# Minibinder mutations against a PIN domain-containing protein from Terriglobia

Target sequence: MPGYFLDTSAFAKLYHQEAGSQYVERLVEQKGSTAVVSRLSLVEIESVIAIKVRIGELDAAGQHLSRRRLLADISQGRVRIGPSIDERHYQIARRLLVRYGVAMALRTLDAVQLAVALDLQQAGLISVIVAADKRLCRVAEECACPTIDPGDPRVTTP

Starting binder sequence: DLKFYIEAFKQAKPENVDAVLYLLSAYFLNSPEAKEKYEKFKSGEMTYEEFADFLEKFFEKEEAQ

Every structure and outcome here is a computational prediction, and none has been measured in the laboratory.

## 1. Leucine in place of Tyr22

The first candidate puts leucine in place of Tyr22, a residue in the binder's second helix that rests against the target's Arg39 and Leu42.

The modelled interface improves, making this the running best. Leu22 keeps the Leu42 contact and lets go of Arg39, while the binder's Asn16 gains a hydrogen bond to the backbone of target Ile74. Binder Asp1 loses its hold on target His64, and binder Leu23 comes away from Leu42. A smaller aliphatic side chain may let the helix settle more comfortably, though the contacts alone do not explain the gain.

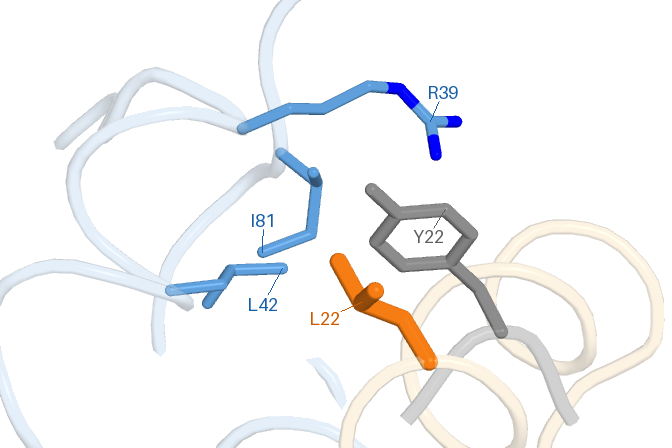
Leucine in place of binder Tyr22 near Arg39, Leu42 and Ile81, with the old side chain gray, the new one orange and target residues blue. The close-ups each come from a single predicted structure, whose polar contacts are dashed; the description keeps to bonds found in a majority of the models.

## 2. Aspartate in place of Ala19

One turn earlier in that helix, Ala19 lies against the target's Ile81. This candidate has aspartate there.

The modelled interface deteriorates. Asp19 still touches Ile81, hydrogen-bonds to its backbone and forms a salt bridge with target Arg80. However, the binder's Ala12 and Asn16 lose hydrogen bonds to target Ser75 and Ile74, respectively. The cost of stripping water from a carboxylate beside a hydrophobic residue may outweigh the new polar contacts.

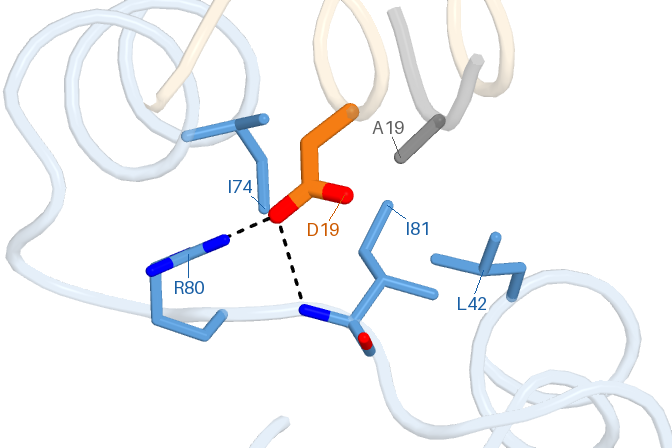
Aspartate in place of binder Ala19, with target Leu42, Ile74, Arg80 and Ile81.

## 3. Isoleucine in place of Phe4

In the binder's first helix, Phe4 spreads across the target's Arg68, Leu71 and Ala72. The mutation here is to isoleucine.

Against the running best, the modelled interface deteriorates. Ile4 reaches only Arg68, the backbones of binder Ala8 and Ala12 lose their hydrogen bonds to target Ser75, and binder Leu24 parts from Leu71. Isoleucine branches close to the backbone, and that shape may sit awkwardly here and shift the helix.

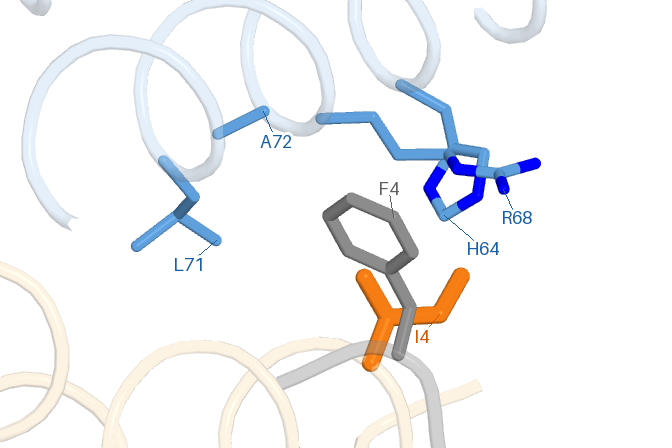
Isoleucine in place of binder Phe4, with target His64, Arg68, Leu71 and Ala72.

## 4. Serine in place of Asp1, aspartate in place of Phe4, leucine in place of Lys13

Three binder mutations arrive together. Asp1, which only grazes the target's His64 and Arg68, becomes serine, and Phe4, on target Arg68, Leu71 and Ala72, becomes aspartate. Leucine replaces Lys13, a loop residue that shares a main-chain hydrogen bond with target Ser75, touches Gln76 and bonds to its backbone.

Together they improve the modelled interface, and all three are carried forward. Ser1 hardly meets the target, Asp4 hydrogen-bonds to His64 and leans on Arg68, and Leu13 keeps the Ser75 bond and the packing against Gln76. Binder Tyr5 gains a hydrogen bond to target His64 and packs against both it and Arg67, although binder Leu22 loses Leu42. Removing the Phe4 ring may let Tyr5 seat better, but no single mutation can be credited.

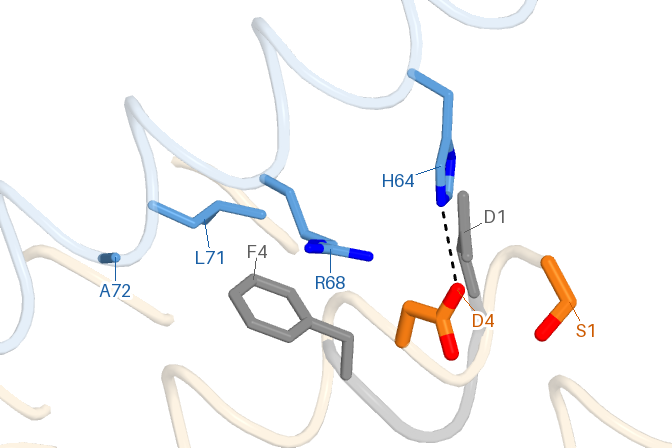
Aspartate in place of binder Phe4 and serine in place of Asp1, with target His64, Arg68, Leu71 and Ala72.

## 5. Threonine in place of Ala12

Ala12, in the loop between the binder's first two helices, sits against target Ser75 and hydrogen-bonds to it through the backbone. This candidate carries threonine instead.

The modelled interface deteriorates. Thr12 retains both interactions and adds a side-chain hydrogen bond to Ser75, so the contacts offer no explanation. Possibly a branched residue strains this closely fitted loop.

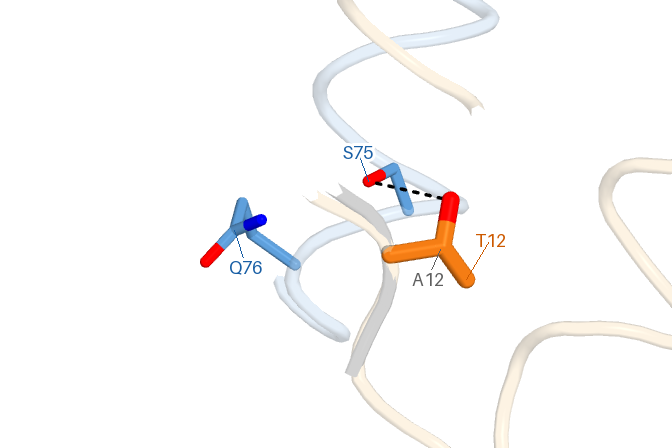
Threonine in place of binder Ala12, with target Ser75 and Gln76.

## 6. Arginine in place of Tyr5

The binder's Tyr5 hydrogen-bonds to target His64 and lies across His64, Arg67, Arg68 and Leu71. Here it becomes arginine.

A large deterioration of the modelled interface follows, and the binder can no longer be placed reliably. The likely reason is that a broad ring has given way to a flexible, positively charged chain right beside two target arginines.

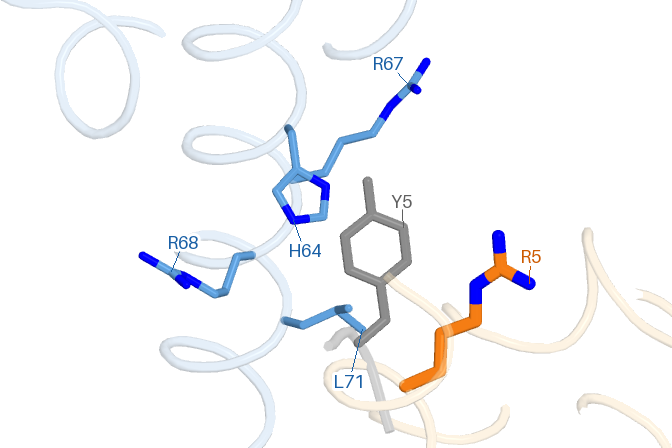
Arginine in place of binder Tyr5, with target His64, Arg67, Arg68 and Leu71.

## 7. Tyrosine in place of Ala19

This candidate returns to the binder's Ala19, against target Ile81, and installs tyrosine.

The modelled interface deteriorates sharply. Tyr19 still touches Ile81, and elsewhere binder Asp4 gains a salt bridge with target Arg68 and binder Tyr27 a hydrogen bond to target Glu46. These gains do not account for the result. Since aspartate also fared poorly, the site may have little room for more than a methyl group.

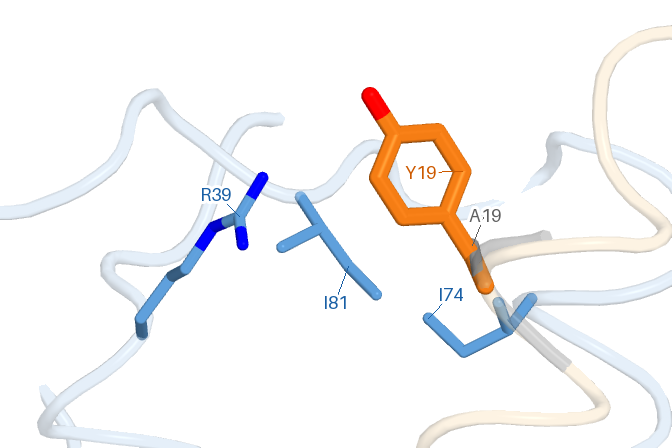
Tyrosine in place of binder Ala19, with target Arg39, Ile74 and Ile81.

## 8. Phenylalanine in place of Tyr5

Phenylalanine in place of the binder's Tyr5 removes the hydroxyl that bonds to target His64, leaving the ring that covers His64, Arg67, Arg68 and Leu71.

The modelled interface is essentially unchanged, so tyrosine stays. Phe5 packs on the same residues without the hydrogen bond, and binder Leu23 slips off target Ile74. Read alongside the arginine candidate, this suggests that the ring matters and the hydroxyl adds little.

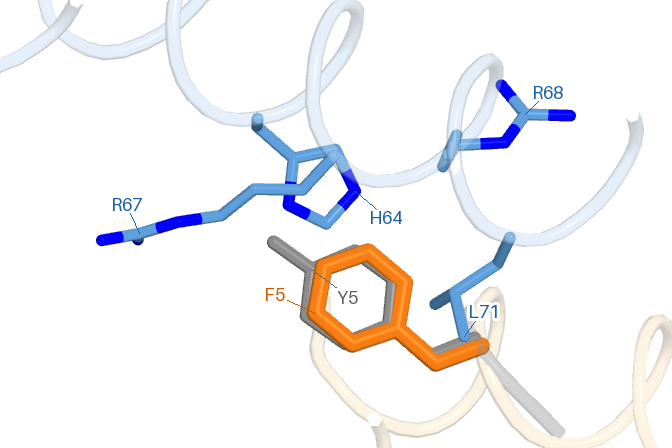
Phenylalanine in place of binder Tyr5, with target His64, Arg67, Arg68 and Leu71.

## 9. Serine in place of Asp4

The binder's Asp4 hydrogen-bonds to target His64 and rests against it and Arg68. This mutation shortens it to serine.

Little changes in the modelled interface, and the running best keeps aspartate. Ser4 only brushes His64 and Arg68, so the carboxylate's interactions appear dispensable. The earlier gain probably did not depend on this charge.

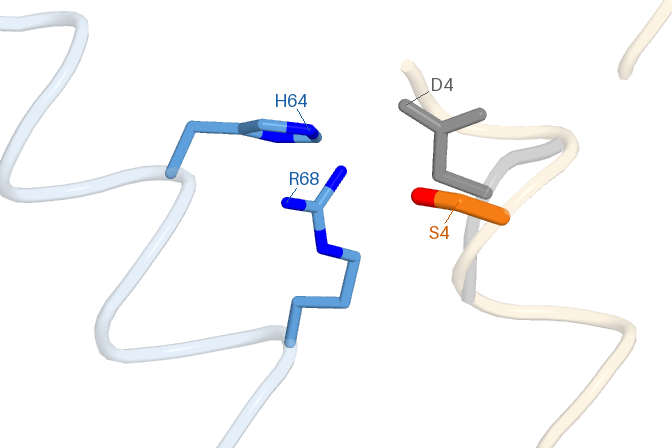
Serine in place of binder Asp4, with target His64 and Arg68.

## 10. Leucine in place of Val20

Val20, in the binder's second helix, fits against the target's Ile74 and Ser75. Leucine lengthens it by a carbon.

The modelled interface deteriorates severely, leaving no trustworthy binding arrangement. Both side chains are hydrophobic, so shape is the probable cause: leucine may prop the binder away from the target helix.

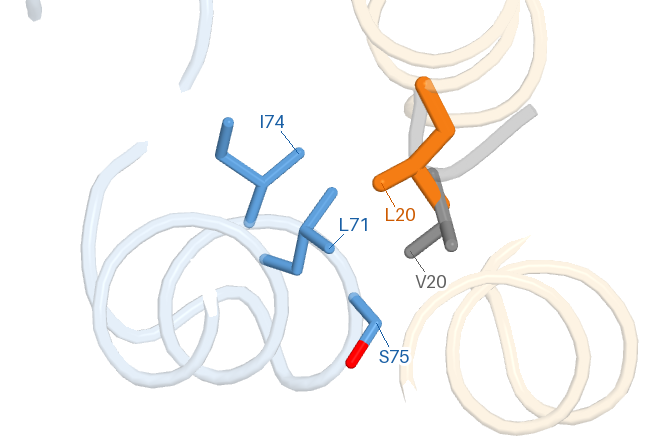
Leucine in place of binder Val20, with target Leu71, Ile74 and Ser75.

## 11. Tryptophan in place of Asn16, lysine in place of Leu23, tyrosine in place of Leu24

All three mutations fall in the binder's second helix. Asn16 touches target Ser75 and hydrogen-bonds to its backbone, Leu23 meets target Leu42, Leu71 and Ile74, and Leu24 also rests on Leu71.

With tryptophan, lysine and tyrosine at these positions, the modelled interface deteriorates greatly and the binder's placement becomes uncertain. A charge facing a hydrophobic patch and bulky rings in close quarters are both plausible causes, which this candidate cannot separate.

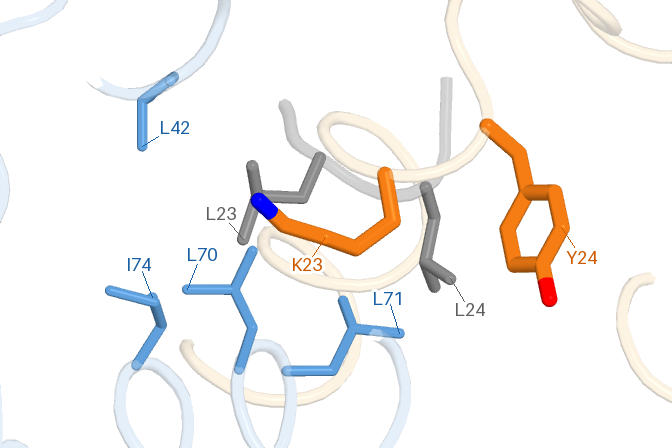
Lysine in place of binder Leu23 and tyrosine in place of Leu24, laid onto the earlier design's pose, with target Leu42, Leu70, Leu71 and Ile74.

## 12. Lysine in place of Asn16, methionine in place of Leu23, leucine in place of Tyr27

Here the binder's Asn16, bonded to the backbone of target Ser75, becomes lysine, and Leu23, on target Leu42, Leu71 and Ile74, becomes methionine. Leucine replaces binder Tyr27, which hydrogen-bonds to target Arg67.

The deterioration of the modelled interface is large, with no dependable pose to inspect. Losing the polar contacts of Asn16 and Tyr27 could matter, as could methionine's longer reach, but none can be singled out.

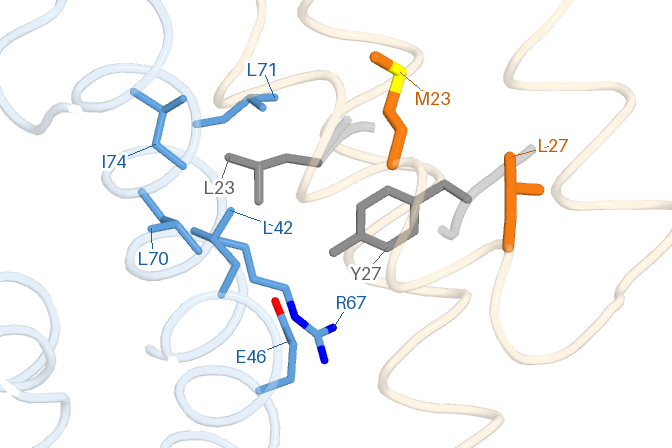
Methionine in place of binder Leu23 and leucine in place of Tyr27, with target Leu42, Glu46, Arg67, Leu70, Leu71 and Ile74.

## 13. Isoleucine in place of Ala8

Ala8, in the binder's first helix, touches target Leu71 and hydrogen-bonds through its backbone to Ser75. This candidate substitutes isoleucine.

The modelled interface holds about level, and alanine is retained. Ile8 reaches Arg68 as well as Leu71, but both it and binder Ala12 lose their backbone bonds to Ser75. The added packing may roughly offset that loss.

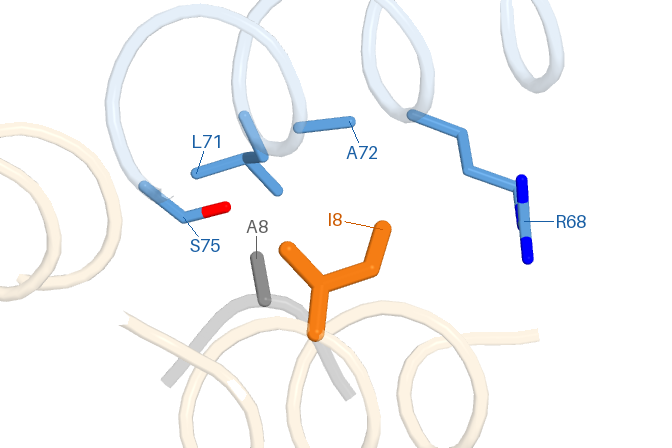
Isoleucine in place of binder Ala8, with target Arg68, Leu71, Ala72 and Ser75.

## 14. Glutamine in place of Ser1

At the binder's amino terminus, Ser1 makes only glancing contact with target His64. It is exchanged for glutamine.

There is no appreciable change in the modelled interface, so serine remains. Gln1 does pack against His64, but a contact from a presumably mobile chain end seems to be worth little.

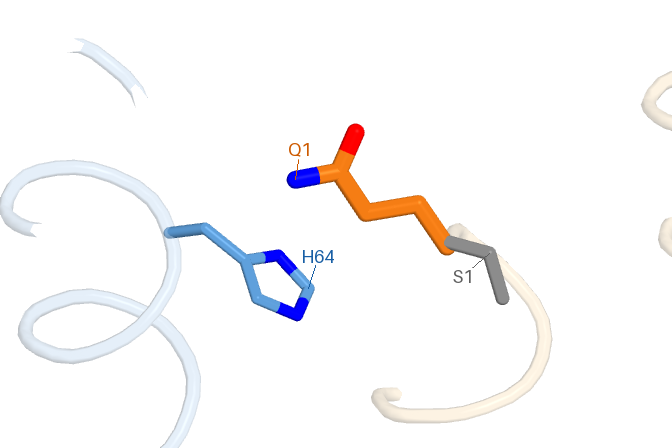
Glutamine in place of binder Ser1, with target His64.

## 15. Valine in place of Ala12, lysine in place of Leu13, phenylalanine in place of Tyr27

The binder's Ala12 and Leu13, mutated here to valine and lysine, both bond through their backbones to target Ser75, and they touch Ser75 and Gln76, respectively. Phenylalanine in place of binder Tyr27 removes the hydroxyl that reaches target Arg67.

The modelled interface deteriorates drastically, and no convincing pose emerges. Valine is a suspect because it branches like the threonine that fared poorly at position 12, whereas earlier designs accommodated Lys13. Still, the lost hydroxyl or the combination could be responsible.

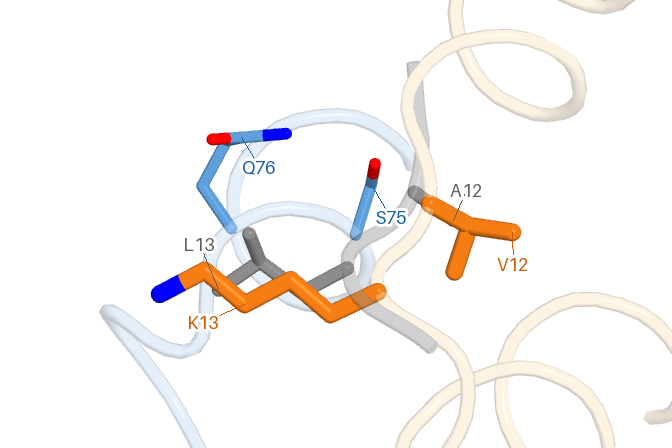
Lysine in place of binder Leu13 and valine in place of Ala12, laid onto the earlier design's pose, with target Ser75 and Gln76.

## 16. Alanine in place of Leu23

The binder's Leu23 contacts the hydrophobic patch formed by target Leu42, Leu71 and Ile74. This mutation trims it to alanine.

The modelled interface improves, and the candidate becomes the running best. Ala23 only skims Leu70, Leu71 and Ile74. Elsewhere, binder Leu2 meets target His64, binder Leu22 meets Arg39, and binder Asp4 trades its His64 hydrogen bond for a salt bridge with Arg68. Binder Leu13 loses its contact with Gln76, and Tyr27 its bond to Arg67. Leucine may have been too bulky, so that removing it lets the surrounding residues seat better.

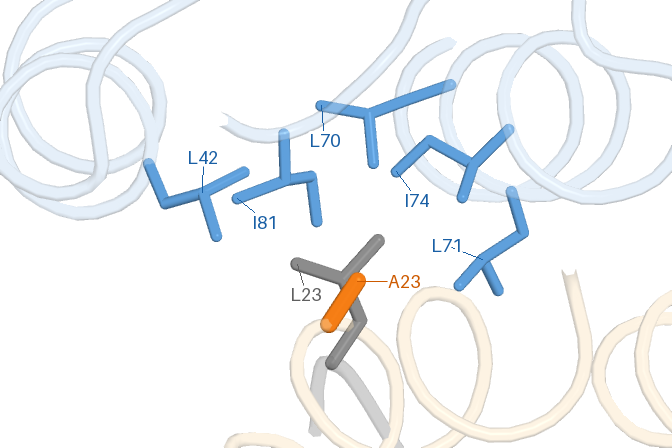
Alanine in place of binder Leu23, with target Leu42, Leu70, Leu71, Ile74 and Ile81.

## What this target wants from a binder

The best design overall carries Ser1, Asp4, Leu13, Leu22 and Ala23. Its interface is predicted with confidence and is far better than the starting one.

Final binder sequence: SLKDYIEAFKQALPENVDAVLLALSAYFLNSPEAKEKYEKFKSGEMTYEEFADFLEKFFEKEEAQ

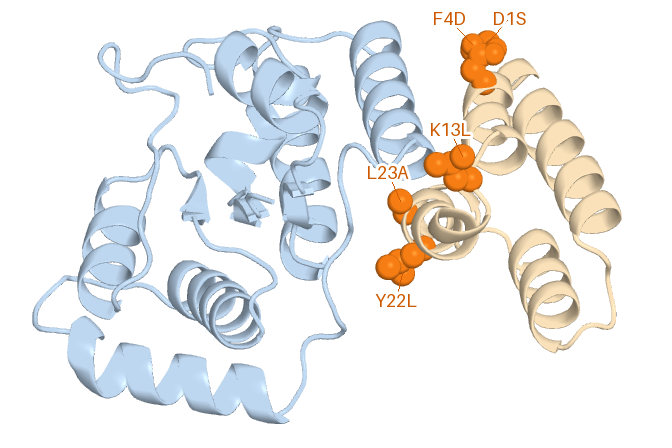
The final complex, with the target pale blue, the binder pale orange and side chains that differ from the start as orange spheres.

The predictions favor a close fit along the target helix from His64 to Ser75. The binder's Tyr5, Ala8, Leu24 and Tyr27 gather around target Leu71, with Tyr27 also hydrogen-bonding to target Glu46. Target Ser75 is held by the backbones of binder residues 8, 12 and 13 and by Asn16. Alongside, binder Val20 covers Ile74, Ala19 meets Ile81, and Leu22 spans Arg39, Leu42 and Ile81.

On the binder, the models prefer an aromatic ring at position 5, alanine at 12, 19 and 23, valine at 20, and leucine over tyrosine at 22. Position 4 accepts aspartate or serine, and positions 1 and 8 allow some latitude. Asn16, Leu24 and Tyr27 are sensible to keep, although they were only changed in combinations.

The predictions argue against positive charge at position 5, isoleucine at 4 and extra bulk at 12, 19 or 20. On this surface, a new hydrogen bond or salt bridge does not ensure a better modelled interface, and a smaller side chain can do more than an added contact.